The target is the RNA polymerase sigma-70 region 4 domain-containing protein from Streptomyces.

Target sequence: MAEERDEARAEADRVLAAVRAALRGLEAIPDAVVRARAAGLVLREWAGEKTLPKEIRQQAVDTLHEGGMDFPEIGEAIGTDRSRAWRIWKGMS

Starting binder: QTAEEIKEKNARQFRQRVTQTYRESQRRGLSADETARKIVEALKEQVRIILPAFAELREQERRQREQQQQQ

All structures here are computed, so every effect on binding is a prediction rather than a measurement.

Q: Do the binder edits Ala32Phe and Pro52Asn reduce predicted binding relative to the baseline, the best design so far?

A: No, predicted binding holds, and the starting binder remains the baseline. In the binder's second helix, Ala32 only grazes target Val33, Val34 and Arg37, whereas Phe32 rests against both valines. Position 52 makes no lasting contact either way. The added hydrophobic contact brings no evident gain.

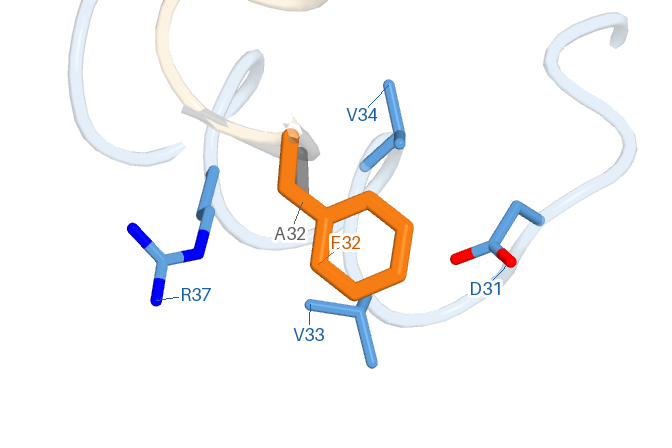
Ala32Phe beside target Val33, Val34 and Arg37, with the old side chain gray, the new one orange and target residues blue. Each close-up shows one of several predicted models, with close polar atoms joined by dashes; the text counts only contacts that most of the models share.

Q: Could you say whether Val40Phe with Pro52Glu is a favorable change?

A: Yes, predicted binding improves greatly, and this becomes the baseline. In the second helix, Val40 touches target Ala38, Leu41 and Val42. Phe40 gives up Ala38 but reaches Glu45 and Trp46, plausibly filling a hydrophobic patch too broad for valine. The pose shifts, bringing the first helix's Ala3 and Lys7 onto the target and easing a like-charge encounter between binder Glu41 and target Glu45. Glu52 makes no steady contact, but replacing proline may help its helix, so the credit cannot be divided.

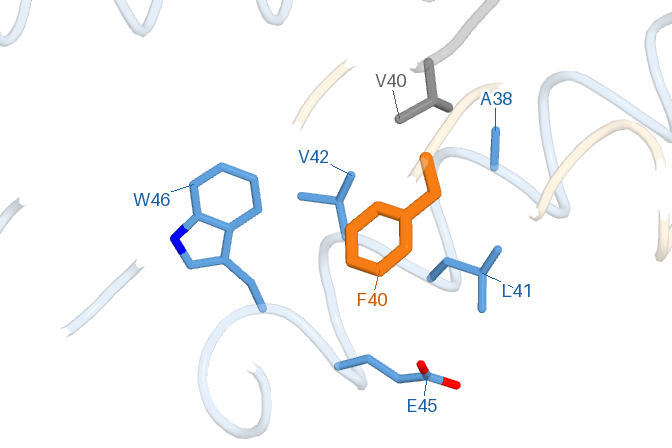
Val40Phe among target Ala38, Leu41, Val42, Glu45 and Trp46.

Q: Would the variant with Phe14Tyr, Thr19Arg and Thr21Ile bind less well than the baseline?

A: No, it is predicted to bind about as well, and the baseline stays. All three sit in the first helix. Tyr14 keeps phenylalanine's contacts with target Gly25 and Leu26 but loses Ala22. Arg19 newly reaches target Ala28, while position 21 stays off the interface. These small trades appear to balance.

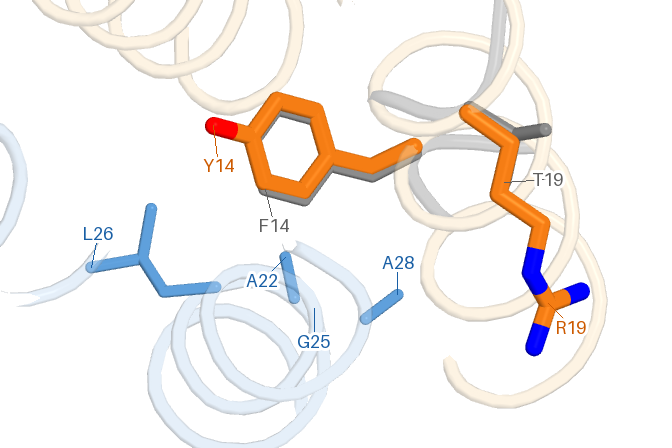
Phe14Tyr and Thr19Arg near target Ala22, Gly25, Leu26 and Ala28.

Q: Do Ala32Arg and Ala36Gly reduce binding?

A: Yes, predicted binding falls sharply, so neither is kept. Ala36 nestles against target Arg37 and Ala38; in the shifted pose, Gly36 merely brushes Leu41 and Glu45. Arg32 meets target Leu41 but lies near the like-charged Arg44. Repulsion, the missing methyl group and glycine's tendency to loosen helices could all contribute.

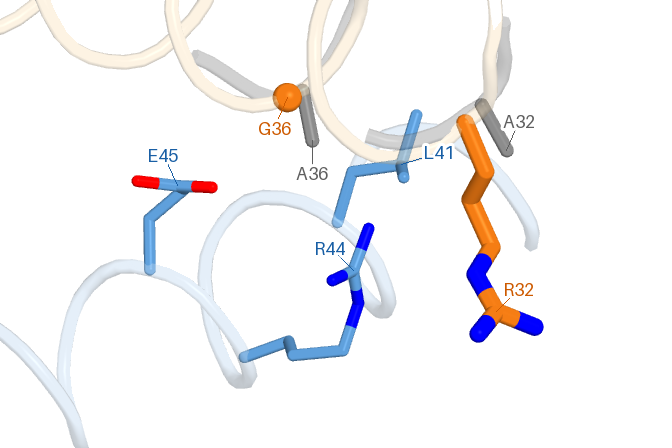
Ala32Arg and Ala36Gly near target Leu41, Arg44 and Glu45, with the old binder laid onto the new pose.

Q: Is Thr19Arg with Gln70Ser favorable for binding?

A: It is predicted to be neutral, and the baseline stands. Neither position, one in the first helix and one near the binder's end, holds a steady target contact before or after, which probably explains the indifference.

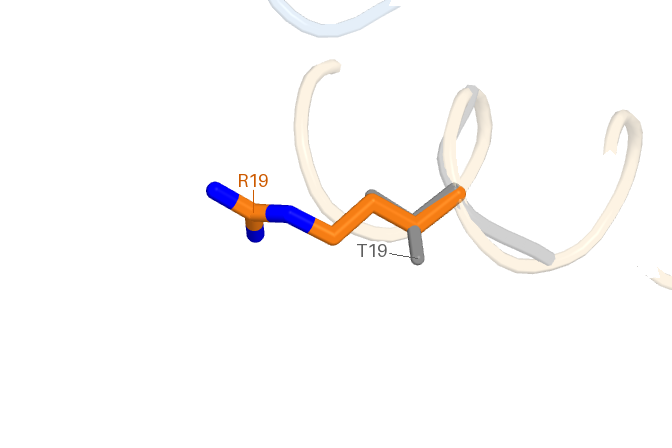
Thr19Arg, with no target residue close enough to be drawn.

Q: Would a variant combining Arg15Lys, Thr19Arg and Gln70Ser bind less well?

A: Yes, much less well in the prediction, and it is dropped. Arg15 lies against target Gly25, whereas Lys15 joins Arg19 at target Ala28. Ser70 stays clear. Binder Ala3 loses target Arg14, and binder Lys7 loses Ala18 and Ala21. Since the other two edits were neutral together, Arg15Lys is implicated, at least in their company. It preserves charge but may reseat the first helix.

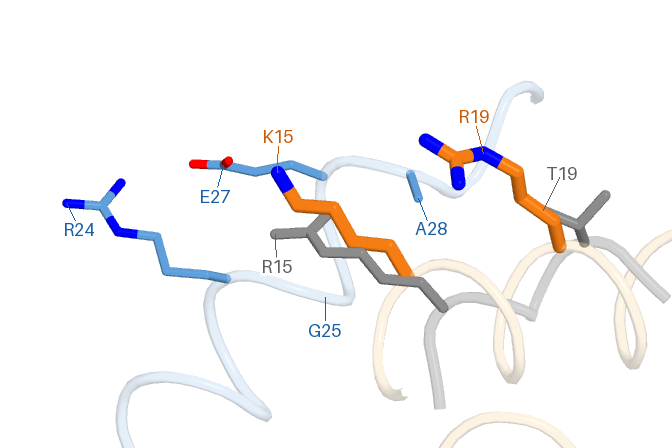
Arg15Lys and Thr19Arg near target Arg24, Gly25, Glu27 and Ala28.

Q: Do Phe14Met, Leu43Pro and Val47Ile weaken binding?

A: Yes, predicted binding drops steeply, and the edits are discarded. In the baseline, Phe14 covers target Ala22, Gly25 and Leu26; Leu43 meets Leu23 and Trp46; and Val47 meets Val19, Trp46, Leu52 and Ile56. The variant has no reliable placement, so its contacts are unknown. Proline is the natural suspect because it breaks backbone hydrogen bonding within a helix, but it is not tested alone.

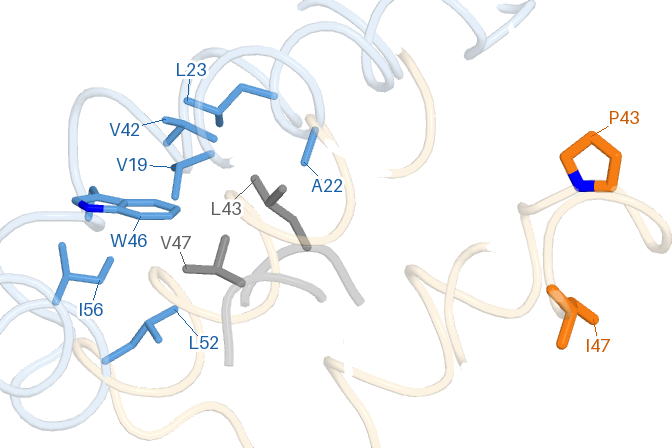
Leu43Pro and Val47Ile near target Val19, Leu23 and Trp46, laid onto the baseline pose.

Q: Could you say whether Lys7Tyr with Thr35Tyr is favorable?

A: No, it is predicted to be strongly unfavorable and is not kept. Lys7 lies along target Ala17, Ala18 and Ala21, and Thr35 touches target Val34. With both tyrosines, no dependable bound pose emerges. Rigid rings may not fit where a flexible chain and a small side chain did.

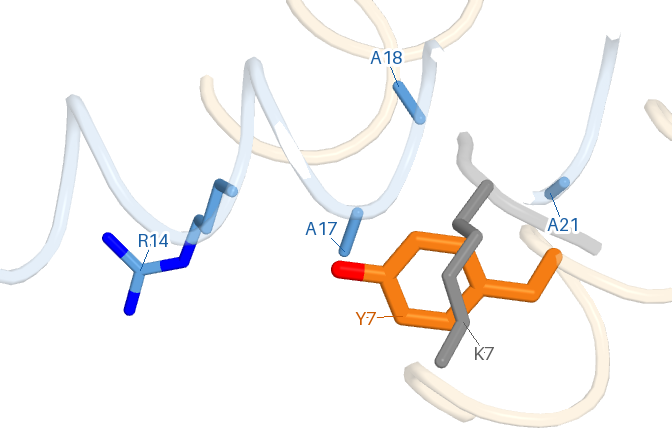
Lys7Tyr beside target Arg14, Ala17, Ala18 and Ala21.

Q: Would the variant with Val47Leu and Leu51Ala bind less well?

A: No, about as well by prediction, leaving the baseline unchanged. Leu47 retains target Val19 and Trp46 but lets go of Leu52 and Ile56. Ala51 loses leucine's contacts with target Glu55, Ile56 and Gln59, including a backbone hydrogen bond to Gln59. That outlying patch therefore seems dispensable.

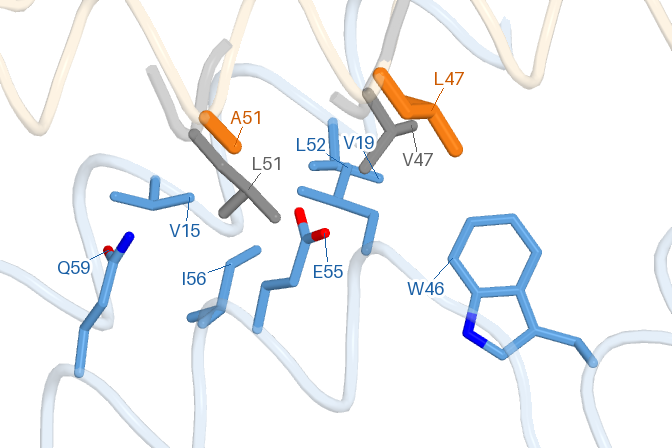
Val47Leu and Leu51Ala near target Val19, Trp46, Glu55, Ile56 and Gln59.

Q: Do Ala36Tyr, Ile39Asn and Phe40Tyr reduce binding?

A: Yes, the predicted loss is large, and the baseline stays. Ala36 fits against target Arg37 and Ala38, Ile39 against Ile29, and Phe40 against the patch from Leu41 to Trp46. The variant cannot be placed with confidence. Crowding at 36, or polar groups on hydrophobic surface at 39 and 40, could be responsible.

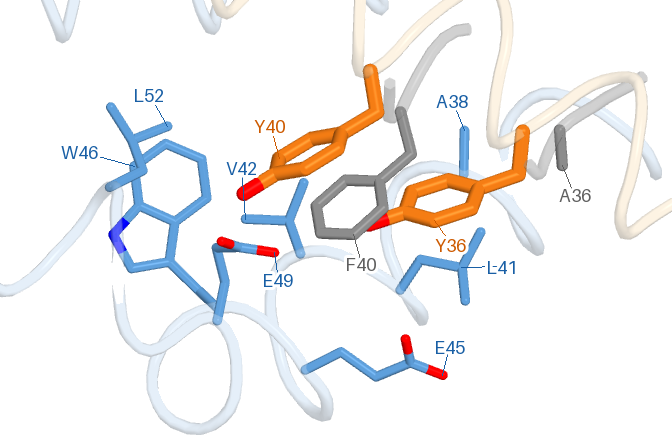
Ala36Tyr and Phe40Tyr near target Ala38, Leu41, Val42 and Trp46, laid onto the baseline pose.

Q: Is the combination of Lys9Arg, Phe14Tyr and Leu51Phe favorable?

A: Yes, predicted binding improves, and all three carry into a new baseline. Position 9 stays off the interface, and Tyr14 touches target Ala22, Gly25 and Leu26 just as phenylalanine does. Phe51 leaves target Glu55, Ile56 and Gln59 for Val15, a nonpolar partner that suits its ring. That move may help, though no edit is isolated.

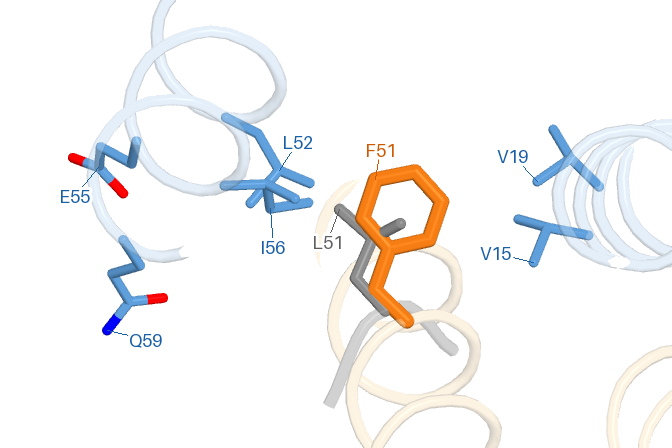
Leu51Phe among target Val15, Glu55, Ile56 and Gln59.

Q: Would a variant with Tyr14Ser, Ala32Leu and Arg58Val bind less well than this baseline?

A: Yes, far less well in the model, so it is set aside. Ser14 hydrogen-bonds to the backbone of target Ala22 but cannot cover Gly25 and Leu26. Val58 loses arginine's salt bridge and packing with target Glu11. Leu32 settles on target Val33 and Val34, as phenylalanine did harmlessly earlier, so the lost ring and salt bridge are likelier causes.

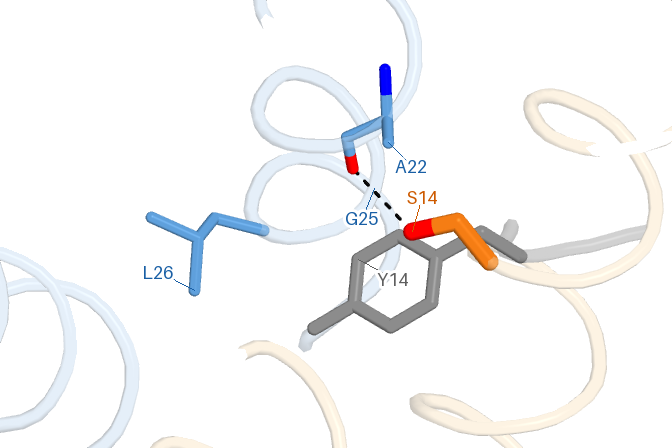
Tyr14Ser beside target Ala22, Gly25 and Leu26.

Q: Do Ala11Val and Ala36Ile reduce binding?

A: Yes, predicted binding falls heavily, and neither is adopted. Ala11 faces target Ala21, and Ala36 faces Arg37 and Ala38. The variant yields no trustworthy pose. Alanine against alanine suggests closely spaced helices, which branched side chains could wedge apart.

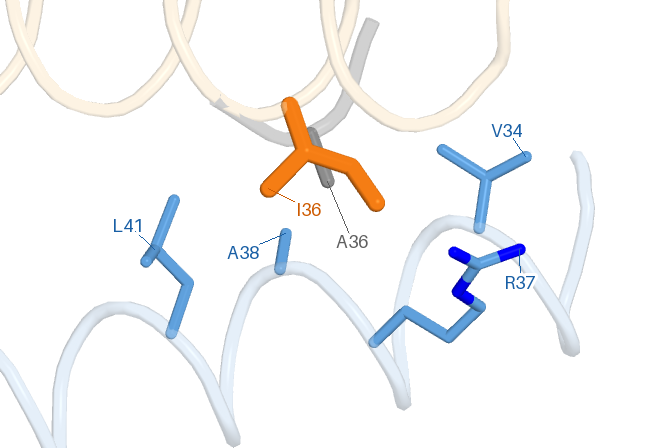
Ala36Ile beside target Val34, Arg37, Ala38 and Leu41.

Q: Could you say whether Ala11His, Arg15Gln and Ala36Trp together are favorable?

A: No, they are predicted to be highly unfavorable, and the baseline holds. Arg15 now only skims target Ala28, while the two alanines occupy the close contacts just described. Again the binder's placement is uncertain. Crowding by the rings would fit the previous design's result, though Gln15 may also matter.

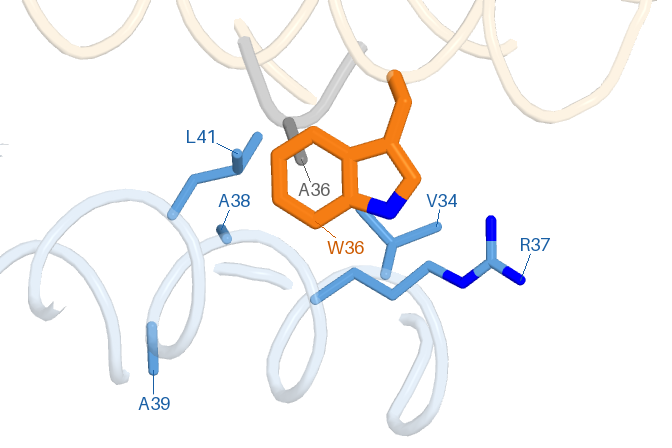
Ala36Trp beside target Val34, Arg37, Ala38 and Leu41.

Q: Would the variant with Tyr14Phe and Gln64Lys bind less well?

A: Yes, it is expected to bind less well and is not kept. Phe14 touches the same target Ala22, Gly25 and Leu26 as tyrosine, and position 64 makes no steady contact either way. The contacts do not explain the decline. Tyrosine's hydroxyl may help here, but Tyr14 brought no gain alongside Arg19 and Ile21, and Lys64 could be responsible.

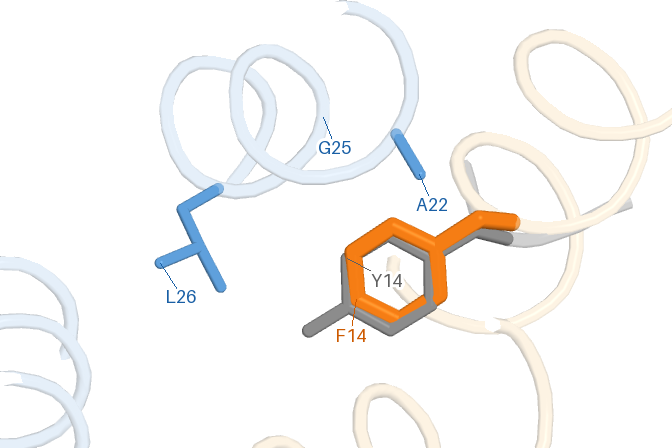
Tyr14Phe beside target Ala22, Gly25 and Leu26.

Q: Do Ile39Leu, Phe40Arg and Lys44Arg reduce binding?

A: Yes, predicted binding suffers badly, so the baseline stays. Leu39 keeps target Ile29 and adds Ala38. Arg40 and the previously unengaged position 44 form salt bridges with target Glu45, while binder Arg37 loses its own. Position 40 also abandons target Leu41, Val42 and Trp46, and binder Val47 slips off Trp46. The new charge pairs apparently cannot replace that hydrophobic packing.

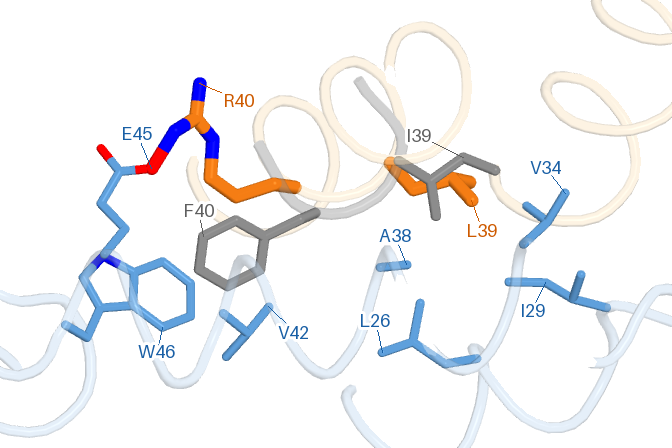
Ile39Leu and Phe40Arg near target Ile29, Ala38, Val42, Glu45 and Trp46.

Q: Is Thr35Leu with Phe54Met favorable for binding?

A: No, it is predicted to be very unfavorable and is dropped. Thr35 touches target Val34, and Phe54 spreads across target Arg14, Val15 and Ala18. No credible pose is found for the variant. Methionine may poorly replace the flat ring, or leucine may crowd position 35, as tyrosine may have earlier.

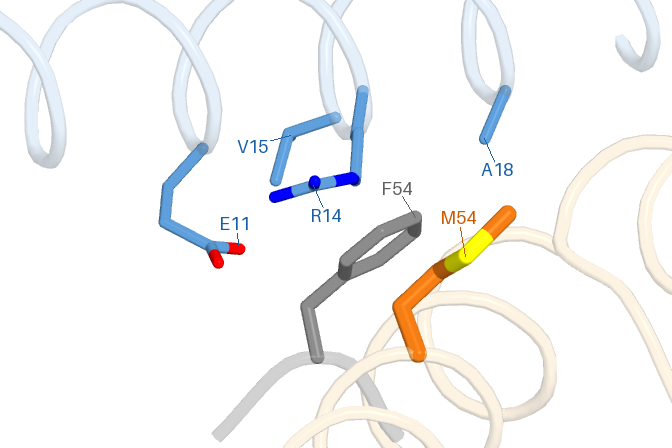
Phe54Met beside target Glu11, Arg14, Val15 and Ala18.

The best design overall carries Lys9Arg, Phe14Tyr, Val40Phe, Leu51Phe and Pro52Glu. It has a confidently modeled interface and is predicted to bind far better than the start.

Final binder: QTAEEIKERNARQYRQRVTQTYRESQRRGLSADETARKIFEALKEQVRIIFEAFAELREQERRQREQQQQQ

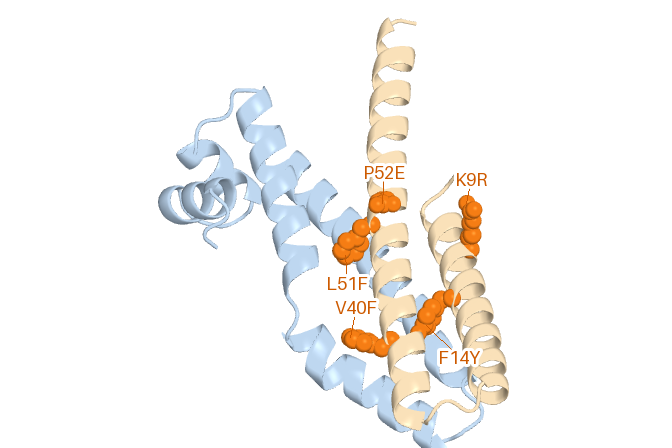
The final complex, target pale blue and binder pale orange, with side chains that differ from the start as orange spheres.

The predictions favor two binder helices that cover the target's nonpolar surface with aromatic rings: Phe40 on target Leu41, Val42 and Trp46; Tyr14 on Ala22, Gly25 and Leu26; Tyr22 on the Ile29 to Asp31 loop; and Phe51 and Phe54 around Val15. Binder Ile39, Leu43, Val47 and Ile50 supply aliphatic packing between them, and binder Lys7 lies along the target's alanines. Salt bridges complement this packing, pairing binder Asp33, Arg37 and Arg58 with target Arg37, Glu45 and Glu11, respectively.

Close approaches appear to need small side chains, with alanine at binder positions 11 and 36 and threonine at 35. Because edits come in groups, these preferences are inferences. The predictions argue against bulk at those sites, glycine or proline within the contacting helix, lysine at 15, and trading the rings at 14 or 40 for a polar contact.